# Editing a nanobody against an Actinomyces HTH cro/C1-type domain-containing protein

Target sequence, possibly a single domain of the protein: MSEGDGAVRSGEFKTWRERLGLTISTMAALLGVSETTVKAWDKGRHRIPVGAAEEVELLRAYTRRCVDAVVDAATQAETPMVLVWHLTEEMPPGPARTLGATWWRAVAAAAQERVSGIAIGYAAELDEVTGSRDRTLSEAIGPSVLPPPK

Starting nanobody: QVQLVESGGGLAKPGGSLRLSCVATGTIFNIYAMGWYRQAPGKDRELVAEITRGGSTNYADSVKGRFTISRDDAKNAVYLQMSDLKSEDTAVYYCNIKRGLRGLEDILRTDYWGQGTRVTVSS

Folding the sequences together gives this model.
């Protein structure tokens, strides 16, 4: 229908939200809407407003830049490793924590698809590779490599 | 897609009043500030008034006590009530809406600007 150029279908919204690894809770918080609203968009109960579609495109573009940054760091590393976390609360403060642990793991996976030698792990797993936590924290790729604001 | 539509400008006498309105022609998510700027001929654009999503206001010293900013979140609208107008208030007034993803305003933000509405104060 003609309910605004650039409107995104519910199936597309859900696909991109999940591809980006953004939980319903995180998406709701980022957009300033209720979780009920995001669930309704996911299920096709309501059409996705153009403004929400624009925010998703900003997130997609930023995520691509983040994947590029991880890939770039990985190609410079002798033993490319990406440090990930199980829970968002465990992550260091910053934009990646705001986007969440599931988002960061999605970034790591996308980077690994481009550089197959990347090892992805929790700190304890990577400690077994590096021999110590200090080496893991200094050698593994983490959110500190992410690009600054546009 | 999103456009800001300004209205309410025009000619006023010293001591008179005007009310500027600005309404977005689309849904804007994550508005954290809305405001008015003005630019007189040969001068830089300057802040006149700004209102945050929490309701806090900030005014230029030259308009305090004479101008009042308000917003209507349901309409994504911002208003500027101008009273006791002076010749130095003559300028083109621009609506500004600032948005950013919550918690990421430093890295994922956008400003929207109106095309401007002229205010002339002359005897």
């Amino acid at each position: 229908m003609s309910e605004g150029d650039g409107a995104v279908r519910s199936g597309e919204f859900k696909t991109w939200r999940e591809r980006l690894g953004l939980t319903i809770s995180t998406m709701a918080a980022l957009l300033g809407v209720s979780e009920t609203t995001v669930k309704a968009w996911d299920k096709g109960r309501h059409r996705i407003p153009v403004g929400a579609a624009e925010e998703v495109e900003l997130l997609r573009a930023y995520t691509r830049r983040c994947v590029d940054a991880v890939v770039d760091a990985a190609t410079q590393a002798e033993t490319p490793m990406v440090l990930v976390w199980h829970l968002t609360e465990e992550m260091p403060p910053g934009p990646a924590r705001t986007l969440g642990a599931t988002w960061w793991r999605a970034v790591a996976a996308a980077a690994q698809e481009r550089v197959s030698g990347i090892a992805i792990g929790y700190a304890a797993e990577l400690d077994e590779v590096t021999g110590s936590r200090d080496r893991t924290l200094s050698e593994a790729i983490g959110p500190s490599v992410l690009p600054p604001p546009k | 897609q999103v456009q800001l539509v300004e209205s309410g400008g025009g000619l006023a006498k010293p001591g008179g009043s005007l009310r500027l309105s600005c309404v977005a022609t689309g849904t804007i998510f994550n508005i954290y500030a809305m405001g008015w700027y003005r630019q007189a001929p040969g001068k830089d654009r300057e802040l006149v008034a700004e209102i945050t999503r929490g309701g806090s206001t900030n005014y230029a010293d030259s308009v305090k006590g004479r101008f009042t900013i308000s917003r209507d979140d349901a309409k994504n609208a911002v208003y500027l009530q101008m009273s006791d107008l002076k010749s130095e208030d003559t300028a083109v007034y621009y609506c500004n809406i600032k948005r950013g993803l919550r918690g990421l305003e430093d890295i994922l933000r956008t400003d929207y600007w109106g095309q401007g509405t002229r205010v002339t104060v002359s005897s």

The site on this helix-turn-helix protein was mostly helical. It ran from a nonpolar patch around target Val33, Pro49, Gly51 and Ala52, past the acidic Glu54 and Glu55, to a hydrophobic surface formed by Leu30, Leu58, Leu59, Tyr62, Pro95, Thr98 and Leu99. The nanobody met it with CDR1 and CDR3. Residues are numbered sequentially along each chain, without an antibody scheme.

All structures and outcomes here were computed predictions, and binding was never measured. Each variant was made from the best design so far, called the parent sequence, and compared with it.

## The CDR1 edge and the CDR3 loop

The first variant carried Thr27His in CDR1, where threonine had only grazed target Gly51. Predicted binding was essentially unchanged, and the edit was not kept. His27 rested against target Pro49 and formed a main-chain hydrogen bond with Gly51, while binder Asp106 reached target Pro149. These extra contacts apparently added little.

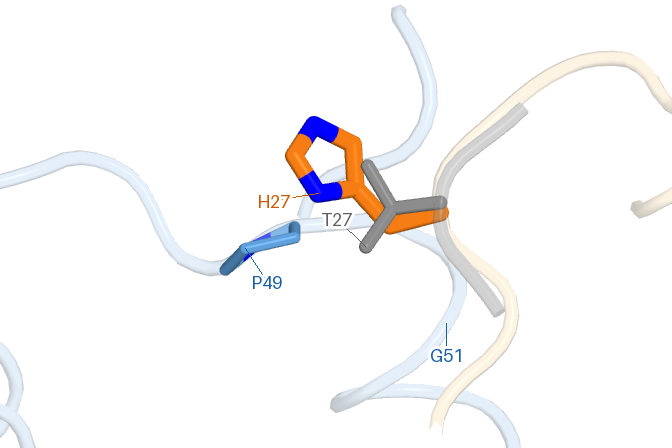
Thr27His beside target Pro49 and Gly51, with the old side chain in gray, the new one in orange and target residues in blue. The close-ups each come from a single predicted structure, whose polar contacts are dashed; some don't hold up in repeat predictions, and the text doesn't count them.

Leu104Ser changed a CDR3 leucine that lay among target Leu30, Pro95, Thr98 and Leu99. The variant underperformed in silico. It could not be placed reliably on the target, probably because a small, polar serine cannot cover that largely hydrophobic patch.

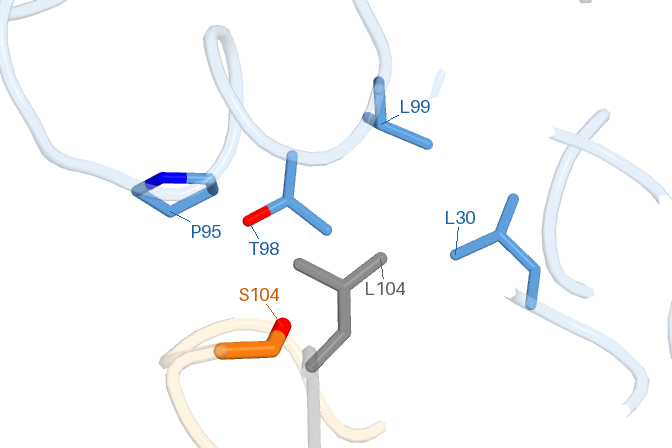
Leu104Ser, overlaid on the parent pose, with target Leu30, Pro95, Thr98 and Leu99.

Arg99Lys replaced an arginine that leaned on target Glu55 and formed a salt bridge with it. The edit was predicted to be tolerated, without an advantage, so arginine stayed. Lys99 formed salt bridges with target Glu54 and Glu55, suggesting that the guanidinium group itself was dispensable.

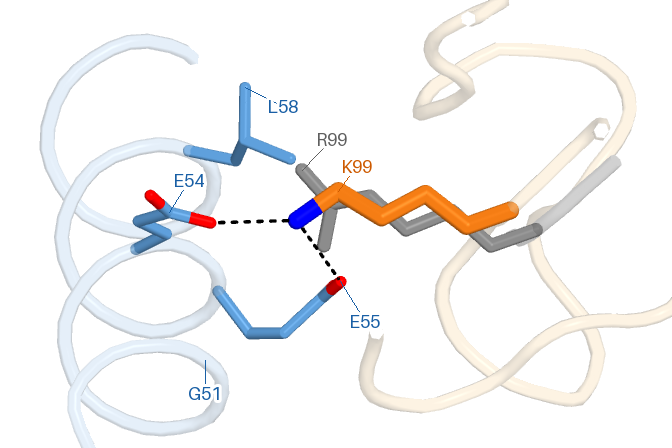
Arg99Lys with target Gly51, Glu54, Glu55 and Leu58.

Thr110Ile altered a residue in marginal contact with target Leu58. Predicted binding was improved, and this variant became the parent sequence. Ile110 packed against that leucine, and trading a hydroxyl for more hydrocarbon likely suited the nonpolar neighbor. CDR1 contacts shifted too: binder Phe29 and Asn30 both reached target Glu55, Asn30 with a hydrogen bond, while losing their packing against target Pro49 and Leu31, respectively.

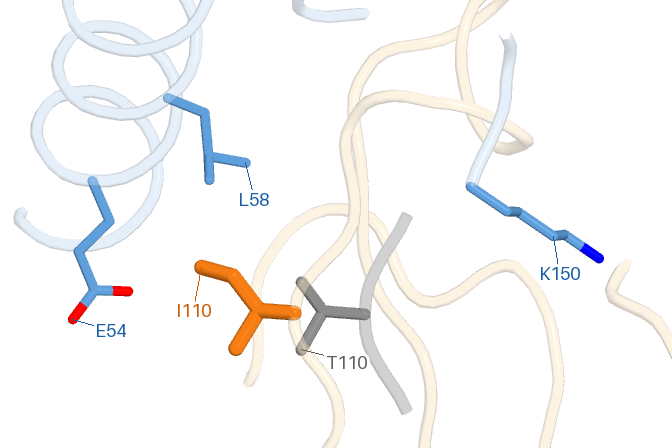
Thr110Ile with target Glu54, Leu58 and Lys150.

Arg99Met came next. In the new parent sequence, the arginine formed salt bridges with target Glu54 and Glu55, lay against Gly51 and Glu55, and hydrogen-bonded to the Gly51 backbone. The predicted effect was neutral, and the edit was not adopted. Met99 only brushed those residues, binder Ile110 gained contact with target Glu54, and binder Phe29 lost target Glu55. The salt bridges seemed to be worth less than they looked, perhaps because pairing charges also costs them their hydration.

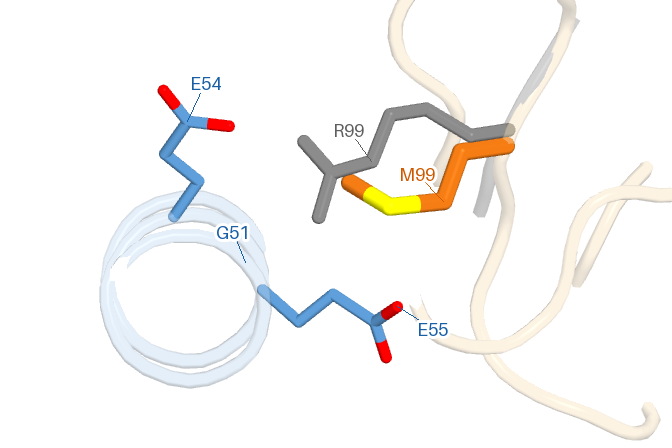
Arg99Met with target Gly51, Glu54 and Glu55.

## Central CDR3 and the nonpolar patches

Gly100Met added a side chain where glycine had lightly touched target Glu55. Predicted binding was sharply reduced, and no dependable pose emerged. There may have been no room for methionine, or the loop may have needed a backbone shape that glycine adopts more easily.

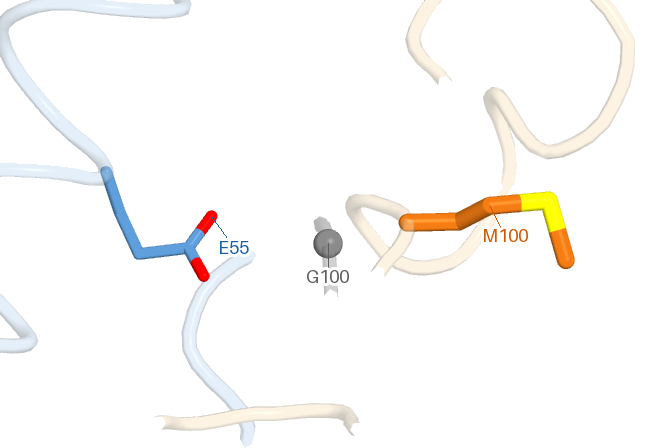
Gly100Met beside target Glu55.

One variant combined Phe29Leu and Leu104Asp. The phenylalanine had contacted target Leu31, Val33, Gly51, Ala52 and Glu55, and the leucine had covered target Leu30, Pro95, Thr98 and Leu99. The pair was predicted to be severely damaging, and the complex became uncertain. A carboxylate on a hydrophobic patch was a plausible cause, as was loss of the aromatic ring, but this variant could not separate them.

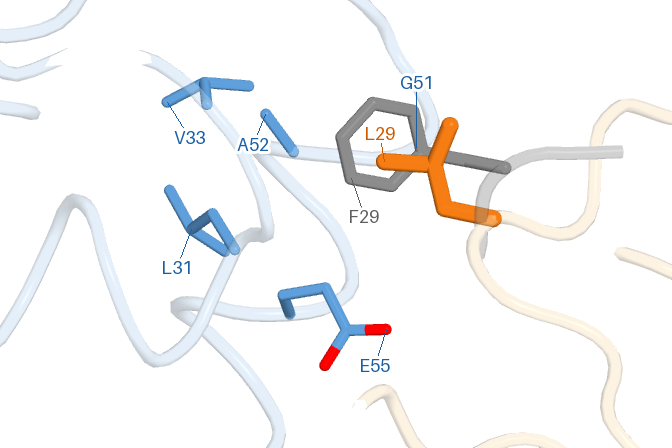
Phe29Leu, from the variant also carrying Leu104Asp, with target Leu31, Val33, Gly51, Ala52 and Glu55.

Leu104Asn changed only the leucine facing target Leu30, Pro95, Thr98 and Leu99. Its predicted effect was strongly negative, again without a trustworthy pose. Asparagine is close to leucine in size, so together with the serine result this pointed to a need for nonpolar character.

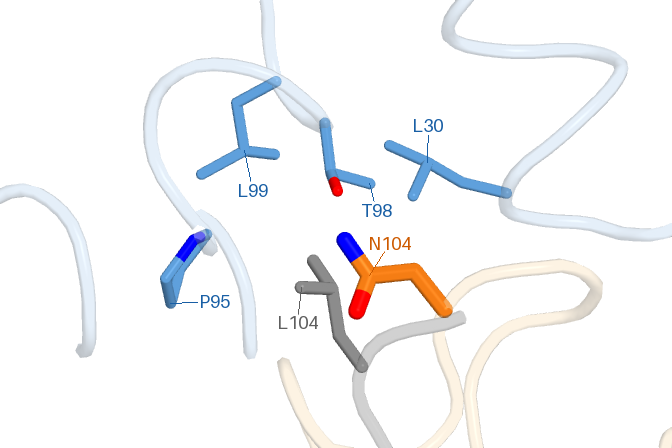
Leu104Asn, overlaid on the parent pose, with target Leu30, Pro95, Thr98 and Leu99.

Leu101Asn made the same exchange at a leucine lying against target Leu30, Glu55 and Leu59. This variant underperformed by a wide margin in silico, and its position on the target was unresolved. An amide between the target's leucines would probably shed water without finding hydrogen-bond partners in return.

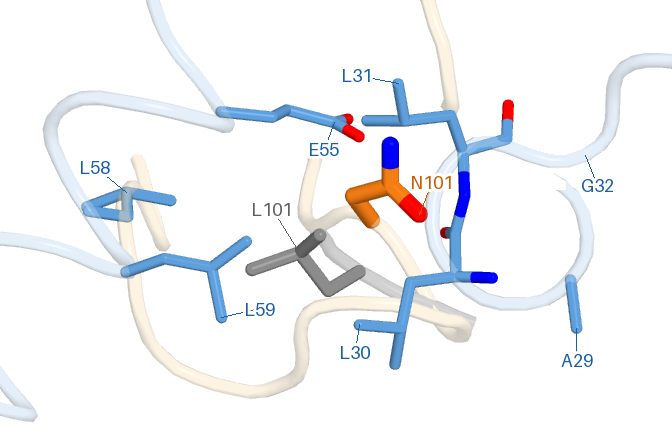
Leu101Asn, overlaid on the parent pose, with nearby target residues including Leu30, Glu55 and Leu59.

Leu101Pro replaced that same leucine beside target Leu30, Glu55 and Leu59. Predicted binding was greatly improved, and the edit joined Thr110Ile in the parent sequence. Pro101 kept all of those contacts, and the backbone of binder Gly100 gained a hydrogen bond to target Glu55. The ring likely preserved nonpolar packing while holding the loop in a shape that fitted the site.

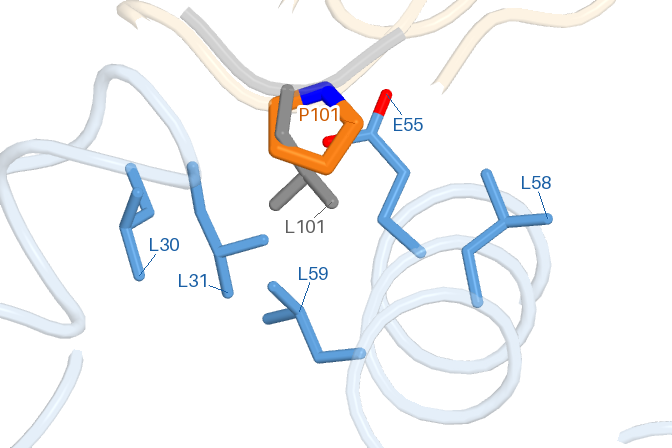
Leu101Pro with target Leu30, Leu31, Glu55, Leu58 and Leu59.

## Around target Gly51 and Glu55

Phe29Leu was then made alone, removing the ring that touched target Leu31, Val33, Gly51, Ala52 and Glu55. Predicted binding was reduced. Of those partners, Leu29 kept only Gly51 and Ala52. Binder Asn30 gained a hydrogen bond to the target Leu31 backbone, binder Arg99 moved its packing from target Gly51 to Glu55, and binder Gly100 lost its hydrogen bond. Leucine, though hydrophobic, seemed too small to span the patch.

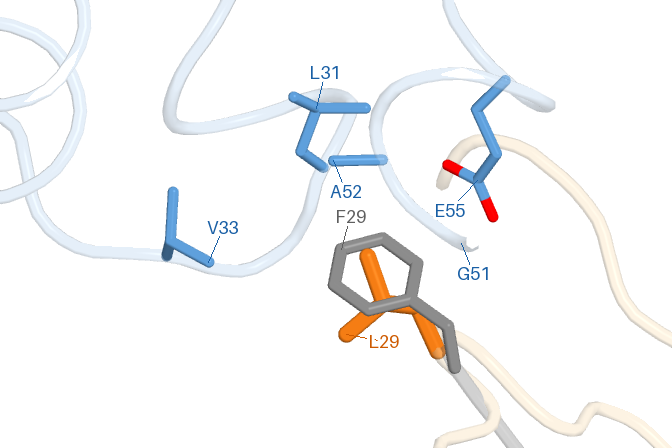
Phe29Leu with target Leu31, Val33, Gly51, Ala52 and Glu55.

Arg99Gly removed a side chain that packed against target Gly51, hydrogen-bonded to its backbone and paired with Glu54 and Glu55. The predicted effect was negative. Gly99 made no consistent contact, and binder Phe29 and Asn30 both let go of target Glu55. Phe29 instead met target Trp41 and Pro49, and the binder Val2 backbone hydrogen-bonded to target Glu54. Since lysine and methionine had been tolerated, a long side chain probably mattered more than charge, perhaps by supporting the neighboring loop.

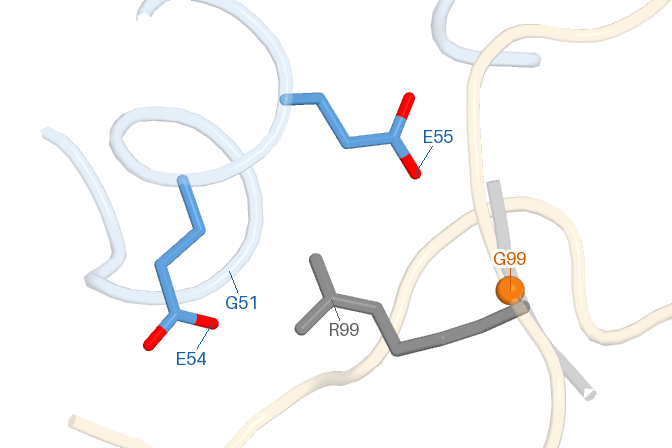
Arg99Gly with target Gly51, Glu54 and Glu55.

## The rim and the nonpolar contacts of both loops

Ile31Pro and Asp106Glu were made together. Binder Ile31 had no persistent contact with the target, while Asp106 shared a main-chain hydrogen bond with target Lys150. The variant outperformed the parent sequence in silico, and both edits were carried forward. Pro31 also lacked a stable contact, and Glu106 merely skimmed target Pro149 and Lys150, so their own contacts did not explain the gain. Nearby, binder Phe29 regained target Pro49, and binder Asn30 left target Glu55 to hydrogen-bond with the backbones of Leu31 and Gly32. Proline may have reshaped CDR1, but neither edit was tested alone.

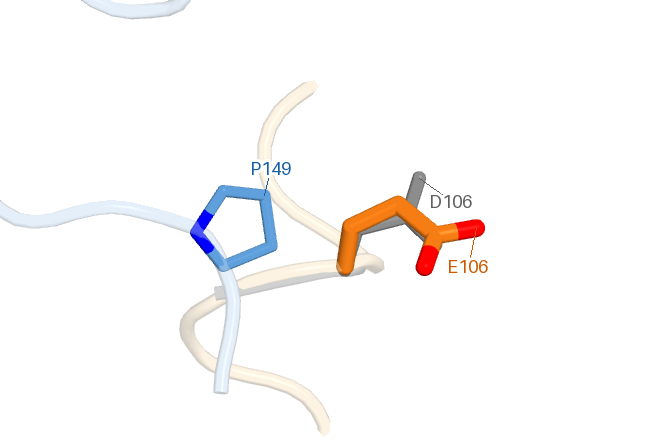
Asp106Glu, from the variant also carrying Ile31Pro, beside target Pro149.

Another variant paired Phe29Leu with Ile107Arg. The phenylalanine now lay against target Val33, Pro49, Gly51, Ala52 and Glu55, and the isoleucine against target Tyr62 and Pro95. The combination was predicted to be highly damaging and gave no reliable pose. Phe29Leu alone had cost less in an earlier parent sequence, so a charge at the nonpolar contact of position 107 may have added to the loss, although that edit was never isolated.

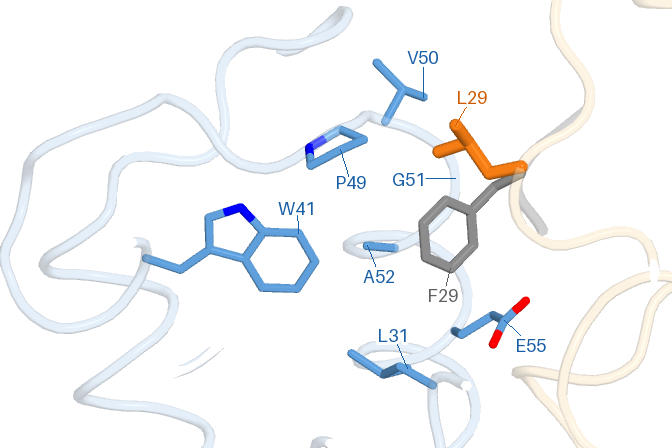
Phe29Leu, from the variant also carrying Ile107Arg, overlaid on the parent pose near target Trp41, Pro49, Gly51, Ala52 and Glu55.

Phe29Glu put a carboxylate where the ring had met target Val33, Pro49, Gly51, Ala52 and Glu55. Predicted binding was greatly reduced. Glu29 found no lasting partner, and new contacts with target Glu54, through packing by binder Ile110 and a hydrogen bond from binder Tyr112, did not compensate. A negative charge was probably ill suited to a nonpolar patch bordered by glutamate.

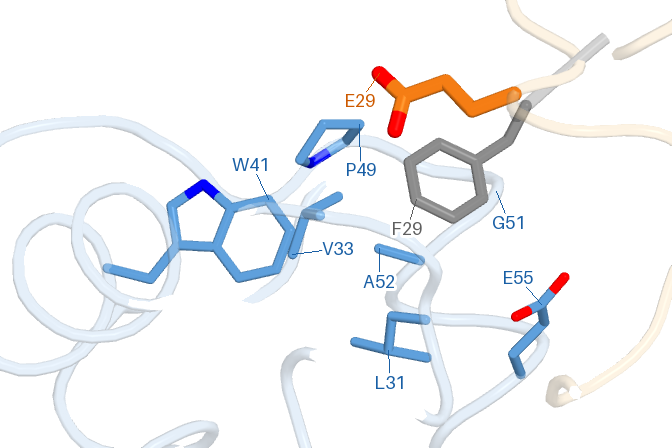
Phe29Glu with target Leu31, Val33, Trp41, Pro49, Gly51, Ala52 and Glu55.

Phe29Val exchanged the same ring, with the same contacts, for a short branched side chain. The predicted effect was strongly negative. Val29 only just reached target Leu31. Binder Asn30 and Gly100 lost their hydrogen bonds to the target, although binder Tyr112 gained one to target Glu54. As with leucine, hydrophobicity alone seemed insufficient without the reach and flat face of the ring.

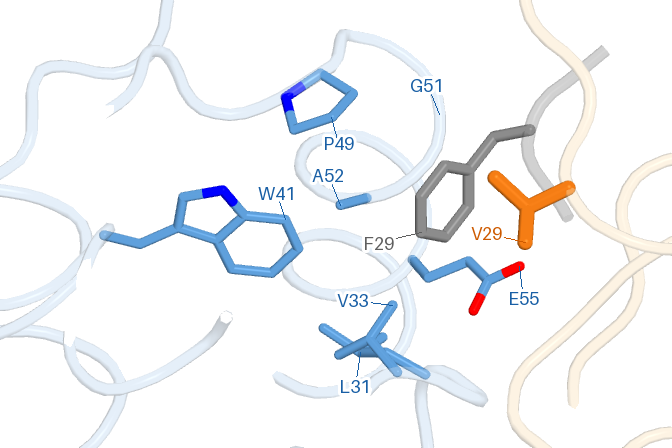
Phe29Val with target Leu31, Val33, Trp41, Pro49, Gly51, Ala52 and Glu55.

## The whole interface

The best design carried Ile31Pro, Leu101Pro, Asp106Glu and Thr110Ile. It far outperformed the starting nanobody in silico, and its interface was predicted with confidence.

Final nanobody: QVQLVESGGGLAKPGGSLRLSCVATGTIFNPYAMGWYRQAPGKDRELVAEITRGGSTNYADSVKGRFTISRDDAKNAVYLQMSDLKSEDTAVYYCNIKRGPRGLEEILRIDYWGQGTRVTVSS

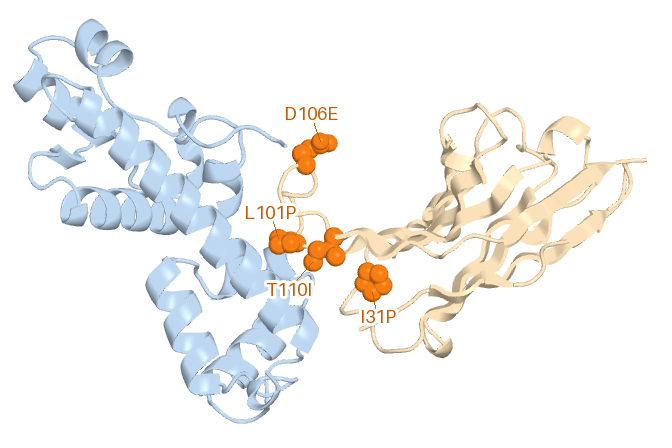
The final complex, with the target in pale blue, the binder in pale orange and the side chains that differ from the start as orange spheres.

The predictions favored a binder anchored by Phe29 on the target patch around Val33, Pro49 and Ala52, and by Leu104 among target Leu30, Pro95, Thr98 and Leu99. In the binder's CDR3 they also favored a long side chain at 99, not necessarily charged, glycine at 100, proline at 101 and a nonpolar isoleucine at 110 against target Leu58. Binder Ile107 and Leu108 covered target Tyr62, and binder Asn30 and Arg102 hydrogen-bonded to the target backbone from Leu30 to Gly32, though none of these was edited alone. The predictions argued against smaller or acidic residues at binder position 29, polar residues at 101 or 104, added bulk at 100 and removal of the side chain at 99.